# Worked problems in binder design: a helical minibinder against a pentapeptide repeat protein

The target is a pentapeptide repeat-containing protein from Nostoc, possibly one domain of it.

Target sequence: MDAEELLRRYAAGERDFTRVDLEGSNLSGSNLSGSNLSRAQLAWVNLGGADLTGADLTGADLTGADLTGSDLTGADLTGADLTGADLTGNLMDNTLYCNTTLPDGAIIVEATYFD

The starting design is a 92-residue minibinder.

Starting design: SGETADEIFERMLGIMKELDKLMDEKLKEKSPVKGQEIWKQILGNMSAFRTNFNMFNNVVEKEGLAEEPEVKEQIGTIKKFRRKVRRFVKQQ

Here is the predicted structure of the unmutated complex.
């Protein structure tokens, strides 16, 4: 599935995108609020300025992803790998981090909510 | 921008070469302090690579170059390298 197909399905009301492979895809500025992207392969994806509010990103691979200016309010990043990702300018209210690898490679082991 | 897709790709080749070198050095380095310094350089070059990949894609899209044989080959090279970096990161 490519980014165009994903966004088409989302517009049709689909929300279950578990394990989708979108590595390196351009999803900048897209609306993906409430999407189930658990265990998705999102390495090097461009999600700059995207709406990911309430998204399930548990176990997602976001290695090297561009998340600049994205809205992660209420998102669940449990088990996600953000190594090398760019989170500059994000909205992160009530974003859940647990066993999450941060952009610098450090791991948040205990459940942490950002405010 | 005034940059062509080819110019951005040439810069990306330089970043790929630097990342290759740094990843090899990281695997061989036994000092925790020096290993951490190399790791920070890897993260910085990953950031540069991502920025240039996004610029490349923007130019390719705006100028309608996606079907050009040279651009398809460049994208293939980028995809192979992204997988190499991702595999390296997973081993750390």
């Amino acid at each position: 599935m490519d980014a165009e197909e994903l966004l088409r399905r989302y517009a049709a009301g689909e929300r279950d995108f578990t394990r989708v492979d979108l590595e390196g895809s351009n999803l900048s500025g897209s609306n993906l609020s409430g999407s189930n992207l658990s265990r998705a392969q999102l390495a090097w994806v461009n999600l700059g300025g995207a709406d990911l509010t309430g998204a399930d990103l548990t176990g997602a691979d976001l290695t090297g992803a561009d998340l600049t200016g994205s809205d992660l309010t209420g998102a669940d990043l449990t088990g996600a790998d953000l190594t090398g990702a760019d989170l500059t300018g994000n909205l992160m209210d009530n974003t859940l981090y647990c066993n999450t690898t941060l952009p610098d490679g450090a791991i948040i082991v205990e459940a942490t909510y950002f405010d | 921008s005034g940059e062509t897709a080819d110019e951005i790709f040439e810069r990306m080749l330089g970043i790929m070469k630097e990342l290759d070198k740094l990843m090899d050095e990281k695997l061989k380095e036994k000092s925790p302090v020096k290993g951490q310094e190399i790791w920070k350089q890897i993260l910085g070059n990953m950031s540069a690579f991502r920025t240039n990949f996004n610029m490349f894609n923007n130019v390719v899209e705006k100028e309608g170059l996606a079907e050009e044989p040279e651009v398809k080959e460049q994208i293939g090279t980028i995809k192979k390298f992204r997988r190499k970096v991702r595999r390296f990161v997973k081993q750390q």

Every structure and every outcome below is computed by a model; no assay has tested any of them.

The starting design meets the target mostly at its loops, using helices 2 and 3. On helix 2, Trp39 and Leu43 lie by the target's Thr83 and Asp104, Met46 and Phe49 cover its Trp44, Arg50 pairs with its Asp86, Phe53 rests on its Gly24, and Asn54 hydrogen-bonds to its Asp66. On helix 3, Arg82 and Val85 also touch Trp44, Val89 sits against Thr63 and Thr83, and Arg86 and Lys90 face acidic residues. Each variant is compared with the best design so far, the baseline.

## Trp39Phe + Asn54Asp + Val85Ile + Val89Ile

Problem: Is Trp39Phe + Asn54Asp + Val85Ile + Val89Ile harmful or helpful to the complex with the target?

Solution: Harmful, by prediction, and the baseline stays. Trp39 hydrogen-bonds to the backbone of the target's Asp104, and Asn54 to Asp66. Phenylalanine cannot make that first bond, and Asn54Asp sets a negative charge near another, which probably hurts. The variant's pose is uncertain, and the four mutations are not separated.

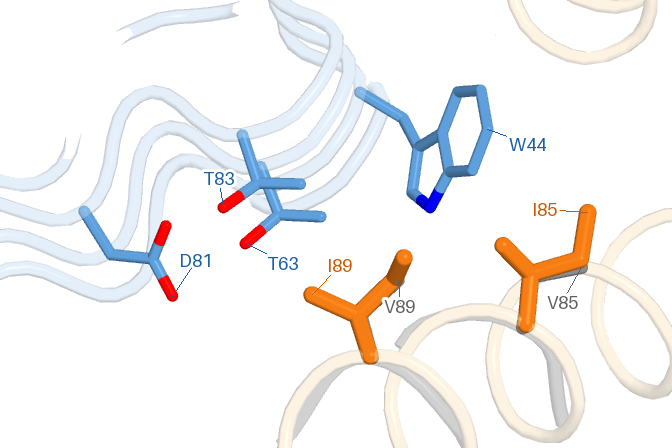
Val89Ile and Val85Ile in close-up, with old side chains gray, new ones orange and the target's Trp44, Thr63, Asp81 and Thr83 blue. Only one of the repeated predictions is pictured each time, with dashes for its possible hydrogen bonds; the text counts only contacts that most of the models share.

## Met46Gly + Arg82Ser + Val89Thr + Lys90Leu

Problem: Should I prioritize Met46Gly + Arg82Ser + Val89Thr + Lys90Leu when choosing which binders to make?

Solution: No, deprioritize it; predicted binding falls, and the baseline stays. Met46 and Arg82 both cover the target's Trp44, Val89 touches Thr63 and Thr83, and Lys90 forms salt bridges with Asp61 and Asp81. The replacements mostly shrink side chains, and Leu90 has no charge, so lost coverage and pairing are a likely cause. No reliable pose shows which loss matters most.

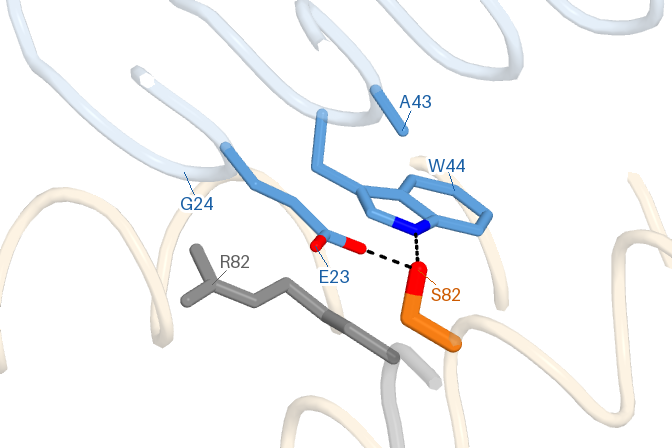
Arg82Ser in close-up, with the target's Glu23, Gly24, Ala43 and Trp44.

## Phe49Tyr + Arg50Lys + Asn54Tyr + Asn58Glu

Problem: Would the Phe49Tyr + Arg50Lys + Asn54Tyr + Asn58Glu variant be preferred over the baseline for engaging the target?

Solution: No, the baseline is predicted to bind far better, and it stays. All four residues are on helix 2. Arg50 touches the target's Trp44, Ala65 and Asp66, hydrogen-bonds to the backbone of Gly84 and pairs with Asp86. Lysine keeps the charge but has fewer groups for hydrogen bonding, a possible part of the loss. Asn54 also gives up its bond to Asp66, while Asn58 has only a marginal contact with Asn26. The new pose is unclear, so blame cannot be divided.

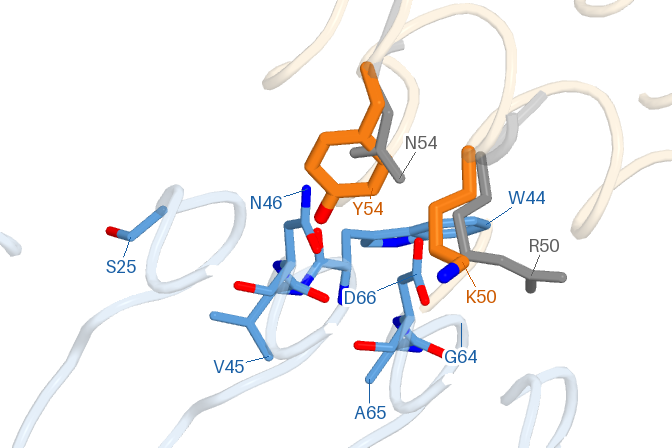
Arg50Lys and Asn54Tyr laid onto the earlier design's pose, near the target's Ser25, Trp44, Val45, Asn46, Gly64, Ala65 and Asp66.

## Leu43His

Problem: Please excuse the basic question, but what does Leu43His do to affinity for the target?

Solution: It reduces it greatly, by prediction, so the baseline keeps Leu43. This helix 2 leucine lies against the target's Asp104. Histidine is more polar, and probably a poorer filler of a spot that leucine occupies with a purely greasy side chain. This mutation stands alone, so the loss belongs to it, though the model offers no dependable pose to show how it arises.

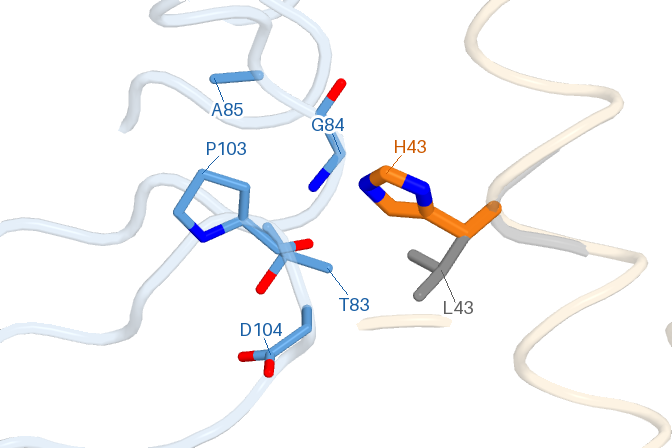
Leu43His laid onto the earlier design's pose, with the target's Thr83, Gly84, Ala85, Pro103 and Asp104.

## Lys90Phe

Problem: Is Lys90Phe harmful or helpful to the complex with the target?

Solution: Harmful, and by a large predicted margin; the baseline is unchanged. Lys90, on helix 3, makes salt bridges with the target's Asp61 and Asp81. Phenylalanine has no charge to offer two acidic partners, which is the likeliest reason for the drop. The variant's own contacts are too uncertain to read.

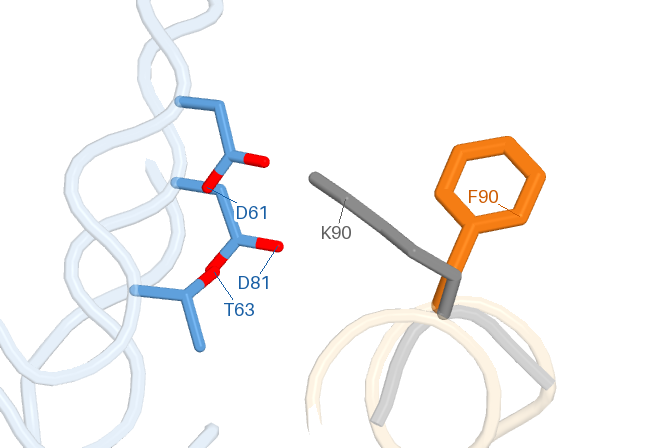
Lys90Phe in close-up, with the target's Asp61, Thr63 and Asp81.

## Arg82Phe

Problem: Should I prioritize Arg82Phe when choosing which binders to make?

Solution: Yes, prioritize it; predicted binding rises greatly, and Arg82Phe is carried into a new baseline. On helix 3, Arg82 touches the target's Trp44 and hydrogen-bonds to it through its own backbone. Phe82 gives up that bond but covers Glu23, Gly24 and Trp44. An aromatic, uncharged side chain probably suits Trp44 better.

Elsewhere, Met46 reaches Gly84, while Asn57 and Lys79 gain hydrogen bonds to the backbones of Gly24 and Glu23. Val89 loses Thr63 and Lys90 loses its salt bridge with Asp61, so the gain comes despite some losses.

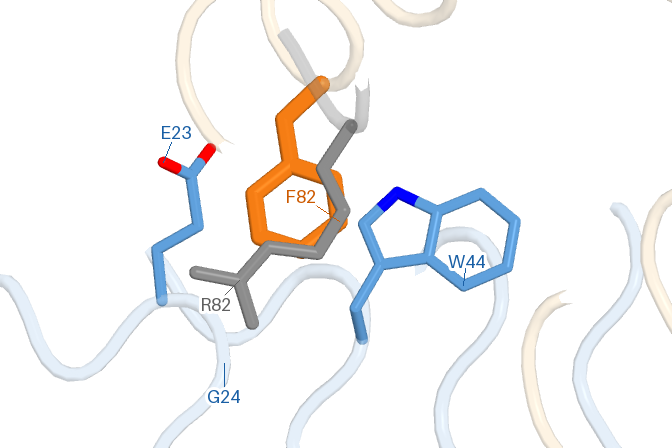
Arg82Phe in close-up, with the target's Glu23, Gly24 and Trp44.

## Phe49Glu + Phe53Tyr + Lys79Arg + Phe82Tyr

Problem: Would the Phe49Glu + Phe53Tyr + Lys79Arg + Phe82Tyr variant be preferred over the baseline for engaging the target?

Solution: No, the baseline is predicted to be much the stronger binder, and it stays. Phe49 covers the target's Trp44, Phe53 covers Gly24, and Phe82 spans both along with Glu23. Phe49Glu is the most drastic change, putting a charge where an aromatic ring meets Trp44, and is a plausible culprit. With no trustworthy pose, the other three cannot be cleared or blamed.

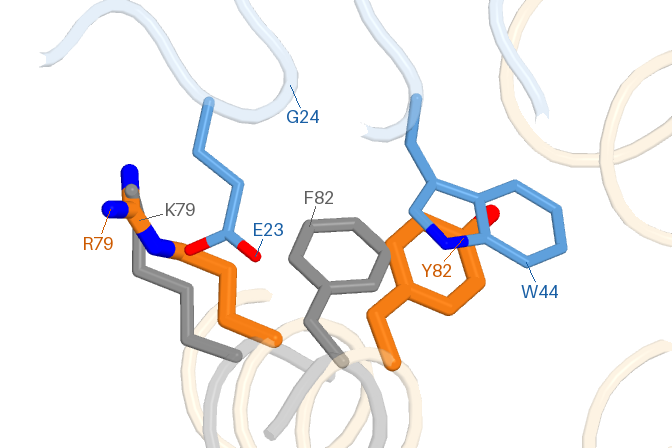
Phe82Tyr and Lys79Arg in close-up, with the target's Glu23, Gly24 and Trp44.

## Leu43Met + Met46Arg + Arg50Gln + Glu61Gln

Problem: Please excuse the basic question, but what does Leu43Met + Met46Arg + Arg50Gln + Glu61Gln do to affinity for the target?

Solution: It reduces it sharply, by prediction; the baseline stays. All four are on helix 2. Arg50 pairs with the target's Asp86, and neutral glutamine cannot, which probably costs binding. Met46 covers Trp44 and Gly84, Leu43 lies on Asp104, and Glu61 has only a glancing contact with Asn26. The pose is not reliable, and the shares of the loss stay unknown.

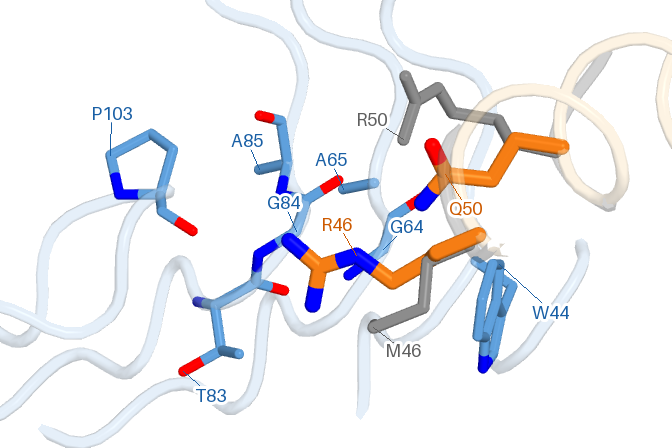
Arg50Gln and Met46Arg laid onto the earlier design's pose, with the target's Trp44, Gly64, Ala65, Thr83, Gly84, Ala85 and Pro103.

## Val85Ala

Problem: Is Val85Ala harmful or helpful to the complex with the target?

Solution: Harmful, by prediction, and the baseline keeps Val85. This helix 3 valine covers the target's Trp44; alanine makes no lasting contact there. The smaller side chain probably leaves Trp44 less well covered. Asn57 on helix 2 also loses its hydrogen bond to the backbone of Gly24. As a single mutation, this one owns the loss.

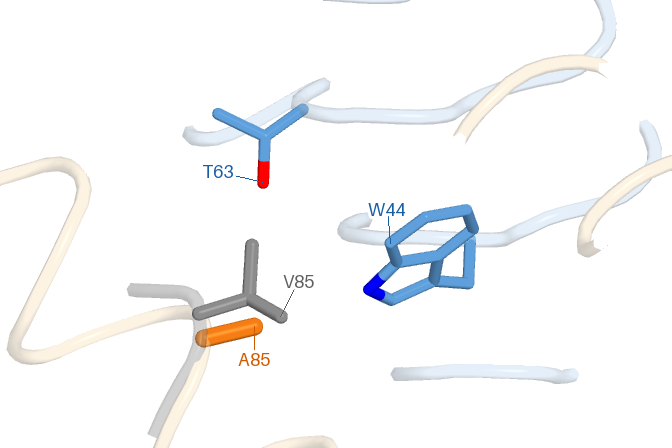
Val85Ala in close-up, with the target's Trp44 and Thr63.

## Glu61Trp

Problem: Should I prioritize Glu61Trp when choosing which binders to make?

Solution: No, deprioritize it; binding is predicted to fall, and the baseline stays. Glu61, on helix 2, only grazes the target's Asn26, and the much larger Trp61 finds no stable contact at all. Meanwhile Met46 loses Gly84 and Lys79 loses its bond to the backbone of Glu23. The bulky ring perhaps disturbs its surroundings without earning a contact.

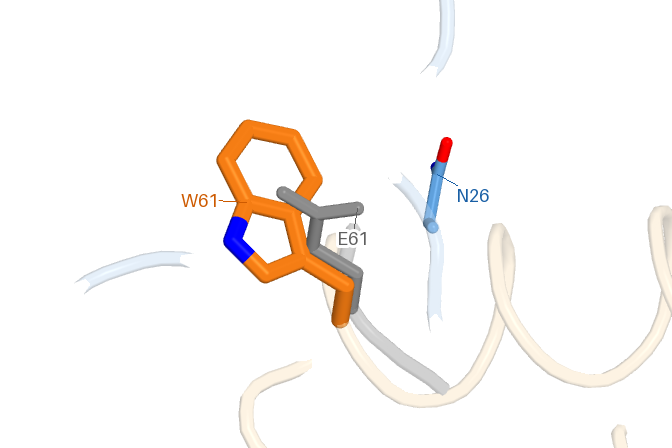
Glu61Trp in close-up, with the target's Asn26.

## Leu43Met + Met46Phe + Phe53Leu + Lys79Phe

Problem: Would the Leu43Met + Met46Phe + Phe53Leu + Lys79Phe variant be preferred over the baseline for engaging the target?

Solution: No, the baseline is predicted to bind far better, and it stays. Here the contacts can be read. Met43 leaves the target's Asp104 for Gly84, and Phe46 keeps both Trp44 and Gly84. Leu53 makes only slight contact with Gly24 and Trp44, and Phe79 loses the bond to Glu23's backbone. Arg50 gains a bond to Gly64's backbone, which does not rescue the variant. Losing the ring at 53 may contribute, but the mutations come together.

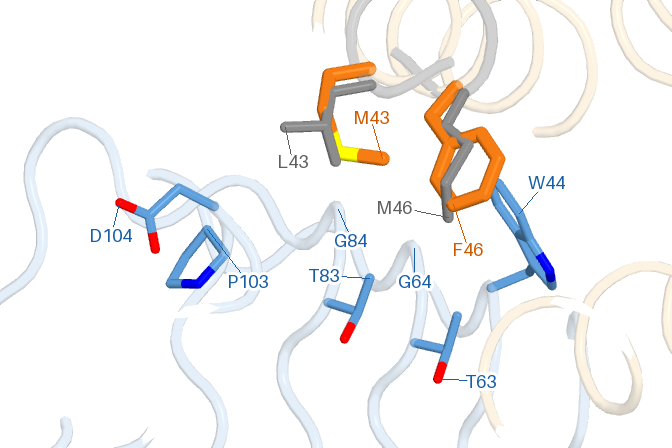
Met46Phe and Leu43Met in close-up, with the target's Trp44, Thr63, Gly64, Thr83, Gly84, Pro103 and Asp104.

## Asn57Gln + Asn58Gln + Arg86Leu + Val89Pro

Problem: Please excuse the basic question, but what does Asn57Gln + Asn58Gln + Arg86Leu + Val89Pro do to affinity for the target?

Solution: It lowers it by a large predicted margin; the baseline stays. Gln57 keeps the bond to the backbone of the target's Gly24, and Gln58 loses only a marginal touch on Asn26. On helix 3, Arg86 gives up its salt bridge with Glu23, and Leu86 lies on Ala43 and Thr63 instead. Pro89 loses Thr83. Proline fits poorly within a helix, so it is a likely contributor. Arg83 takes up a salt bridge with Glu23, but Lys79 loses its bond there.

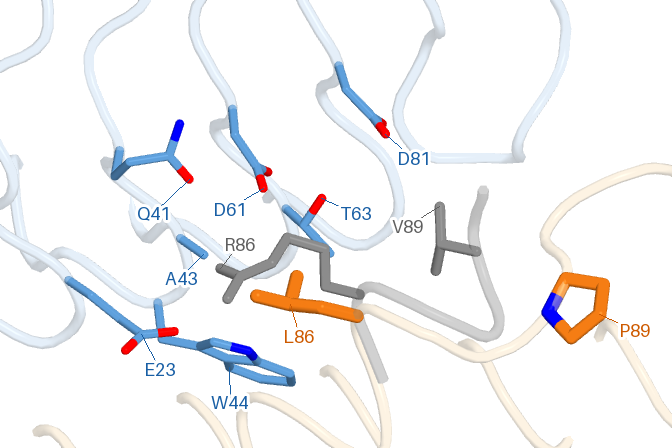
Arg86Leu and Val89Pro in close-up, with the target's Glu23, Gln41, Ala43, Trp44, Asp61, Thr63 and Asp81.

## Lys84Leu

Problem: Is Lys84Leu harmful or helpful to the complex with the target?

Solution: Neither; it is predicted to be roughly neutral, and the baseline stays. Residue 84 is on helix 3 and has no lasting contact with the target as lysine or as leucine. With nothing to lose or gain at the interface, the flat result is unsurprising.

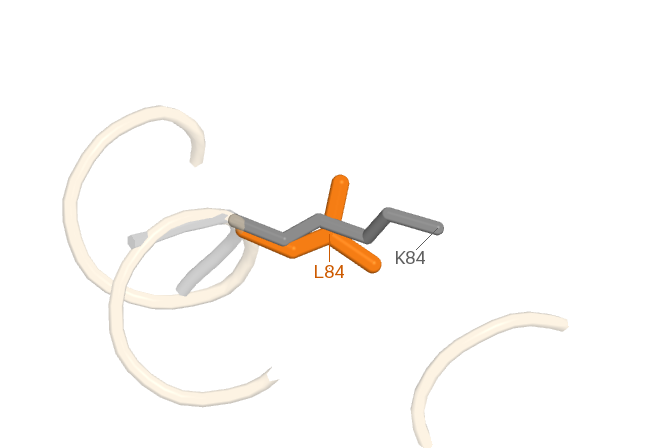
Lys84Leu in close-up, with no target residue close enough to be drawn.

## Thr51Ile + Phe53Tyr + Asn57Gln + Lys72Gln

Problem: Should I prioritize Thr51Ile + Phe53Tyr + Asn57Gln + Lys72Gln when choosing which binders to make?

Solution: No particular reason; predicted binding is about unchanged, and the baseline stays. Tyr53 keeps its place on the target's Gly24 and adds a hydrogen bond to that residue's backbone, presumably through its hydroxyl. Gln57 keeps Asn57's bond to the same backbone. Residues 51 and 72 have no steady contact before or after, and Met46 loses Gly84. Any benefit from Tyr53 may be offset elsewhere.

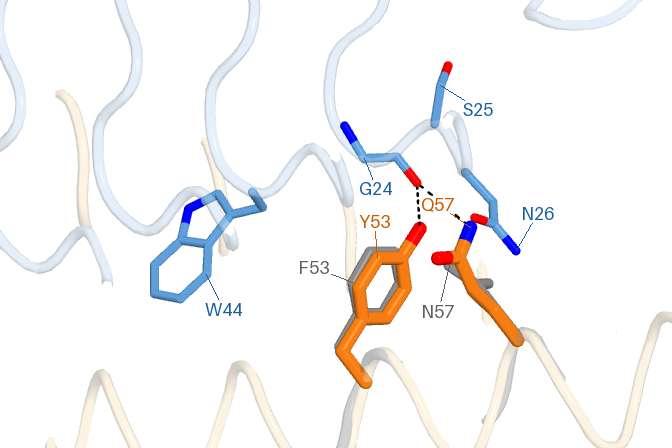
Phe53Tyr and Asn57Gln in close-up, with the target's Gly24, Ser25, Asn26 and Trp44.

## Trp39Gln + Arg50Tyr + Asn54Lys + Asn57His

Problem: Would the Trp39Gln + Arg50Tyr + Asn54Lys + Asn57His variant be preferred over the baseline for engaging the target?

Solution: No, the baseline is predicted to bind far better, and it stays. These helix 2 residues supply Trp39's contacts with the target's Thr83 and Asp104, Arg50's salt bridge with Asp86, Asn54's bond to Asp66 and Asn57's bond to Gly24. Tyr50 cannot replace arginine's positive charge, a probable loss. The pose is too doubtful to rank the four.

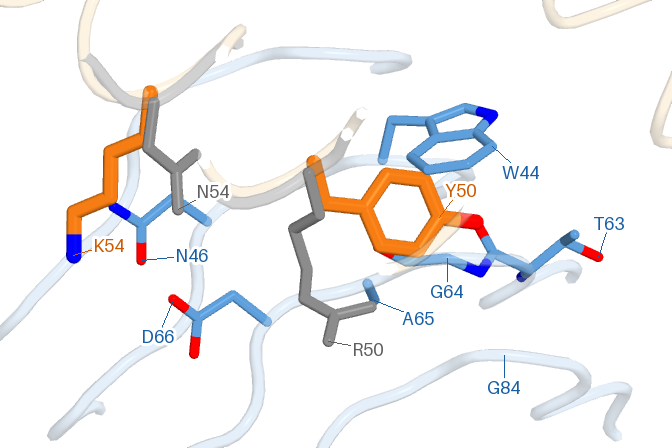
Arg50Tyr and Asn54Lys laid onto the earlier design's pose, with the target's Trp44, Asn46, Thr63, Gly64, Ala65, Asp66 and Gly84.

## Met46Gln + Phe49Trp + Phe53Gln + Glu61Asn

Problem: Please excuse the basic question, but what does Met46Gln + Phe49Trp + Phe53Gln + Glu61Asn do to affinity for the target?

Solution: It cuts it heavily, by prediction; the baseline stays. Met46 and Phe49 cover the target's Trp44, and Phe53 covers Gly24. Glutamine at 46 and 53 swaps greasy surface for polar, a likely cost. Trp49 stays aromatic but is larger, and its effect cannot be isolated without a firm pose.

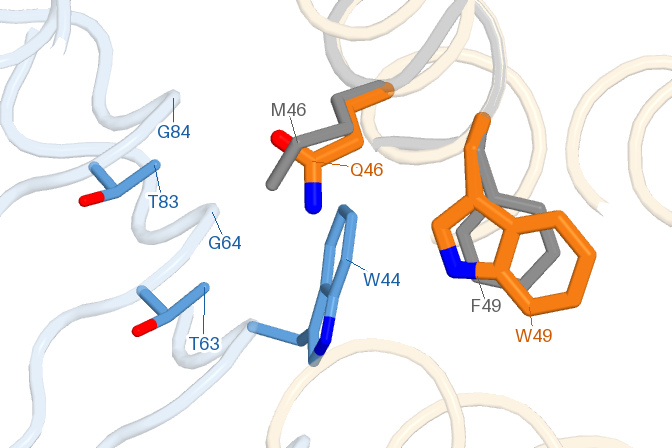
Met46Gln and Phe49Trp laid onto the earlier design's pose, with the target's Trp44, Thr63, Gly64, Thr83 and Gly84.

## Thr77Ile

Problem: Is Thr77Ile harmful or helpful to the complex with the target?

Solution: Neither; predicted binding is roughly the same, and the baseline stays. Residue 77, on helix 3, has no steady contact with the target in either form. Yet Met46 loses Gly84 and Arg86 loses its salt bridge with Glu23. The contacts do not explain why these losses cost so little.

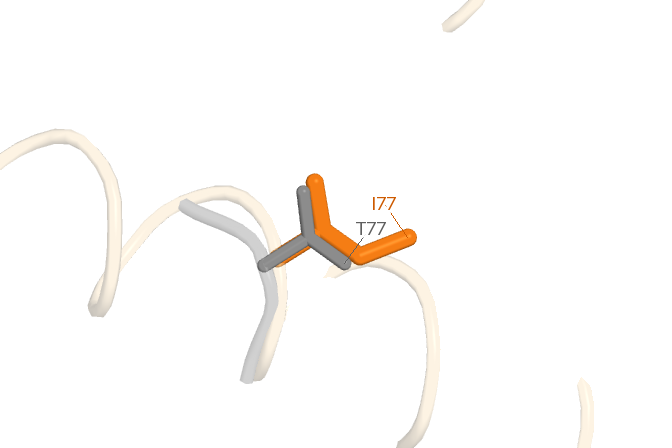
Thr77Ile in close-up, with no target residue close enough to be drawn.

## Phe53Met

Problem: Should I prioritize Phe53Met when choosing which binders to make?

Solution: No, deprioritize it; binding is predicted to fall greatly, and the baseline keeps Phe53. On helix 2, Phe53 rests on the target's Gly24, whereas Met53 shifts to Trp44. Asn57 and Lys79 lose their bonds to the backbones of Gly24 and Glu23, and Met46 loses Gly84. Val89 regains Thr63 and Lys90 regains Asp61, without making up the deficit. Methionine lacks an aromatic ring, which this position seems to need.

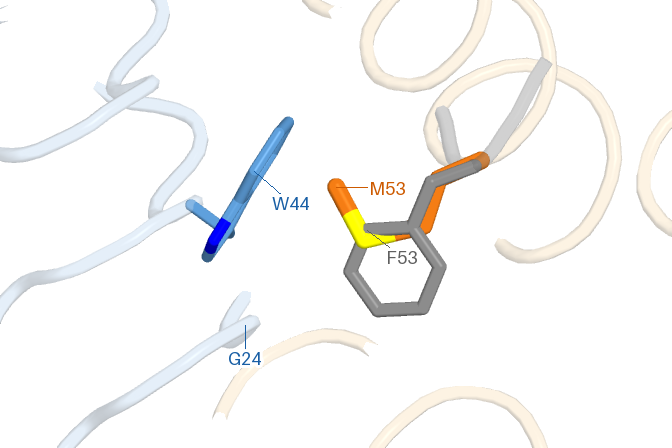
Phe53Met in close-up, with the target's Gly24 and Trp44.

## Gly44Lys + Phe53Tyr + Glu70Lys + Val89Leu

Problem: Would the Gly44Lys + Phe53Tyr + Glu70Lys + Val89Leu variant be preferred over the baseline for engaging the target?

Solution: Yes, it is predicted to bind better, and all four mutations enter the new baseline. Tyr53 stays on the target's Gly24 and adds a hydrogen bond to its backbone. On helix 3, Leu89 touches Thr63 as well as Thr83, where Val89 reaches only Thr83; its larger side chain probably helps. Lys44 and Lys70 make no steady contact, and Met46 loses Gly84. The gain belongs to the set, not to any one member.

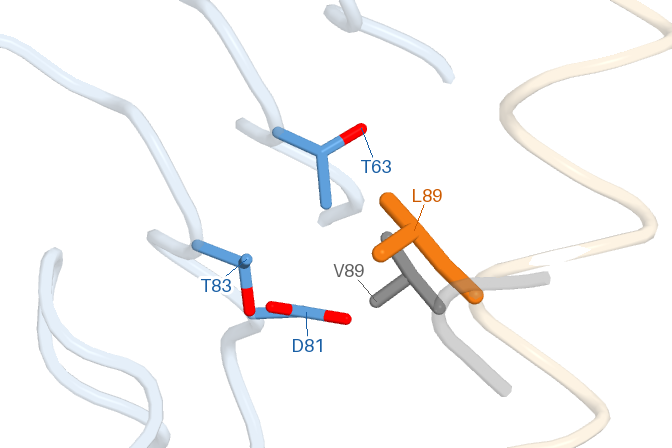
Val89Leu in close-up, with the target's Thr63, Asp81 and Thr83.

## The final design

The last baseline is the best design overall, predicted to bind far better than the start. It carries Arg82Phe, Gly44Lys, Phe53Tyr, Glu70Lys and Val89Leu.

Final design: SGETADEIFERMLGIMKELDKLMDEKLKEKSPVKGQEIWKQILKNMSAFRTNYNMFNNVVEKEGLAEEPKVKEQIGTIKKFFRKVRRFLKQQ

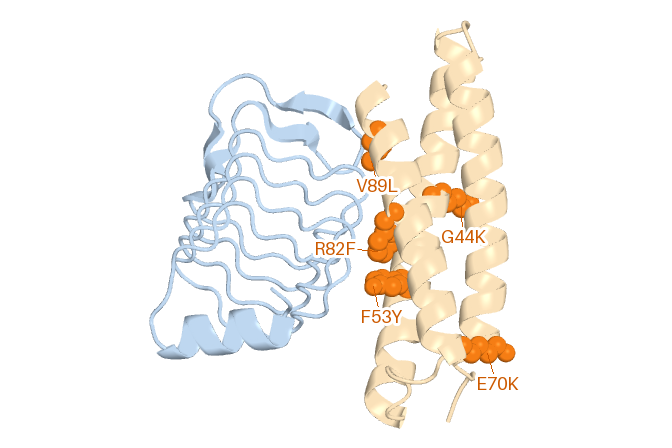
The whole final complex, with the target pale blue, the binder pale orange and the side chains that differ from the start shown as orange spheres.

## What this target wants from a binder

The predictions favor a greasy, partly aromatic cover over the target's Trp44 and Gly24. Phe82 has the clearest support, since Arg82Phe is tested alone. Position 53 wants an aromatic ring: methionine alone fails badly, while tyrosine is tolerated in one set and present in a better one. Val85 should not shrink to alanine. Met46 and Phe49 also cover Trp44, and every set that alters them does worse, though none isolates them.

Near Thr83 and Asp104, Leu43 is best kept, and histidine is best avoided. Trp39 looks worth keeping, on grouped evidence only. At 89, leucine appears in a better set, while isoleucine, threonine and proline appear in worse ones.

The acidic residues favor well-placed polar and positive groups. Arg50 reaches Asp86, and lysine, glutamine and tyrosine there all appear in far weaker sets. Asn54 meets Asp66, and its replacements also fare poorly in company. Lys90 should not become phenylalanine, even though its salt bridges are absent from the final interface. Arg86 pairs with Glu23, but how much that matters is unsettled.

Away from the contacts, Lys84Leu and Thr77Ile change little. A bulky tryptophan at 61 is predicted to hurt, so even a lightly used edge position deserves care.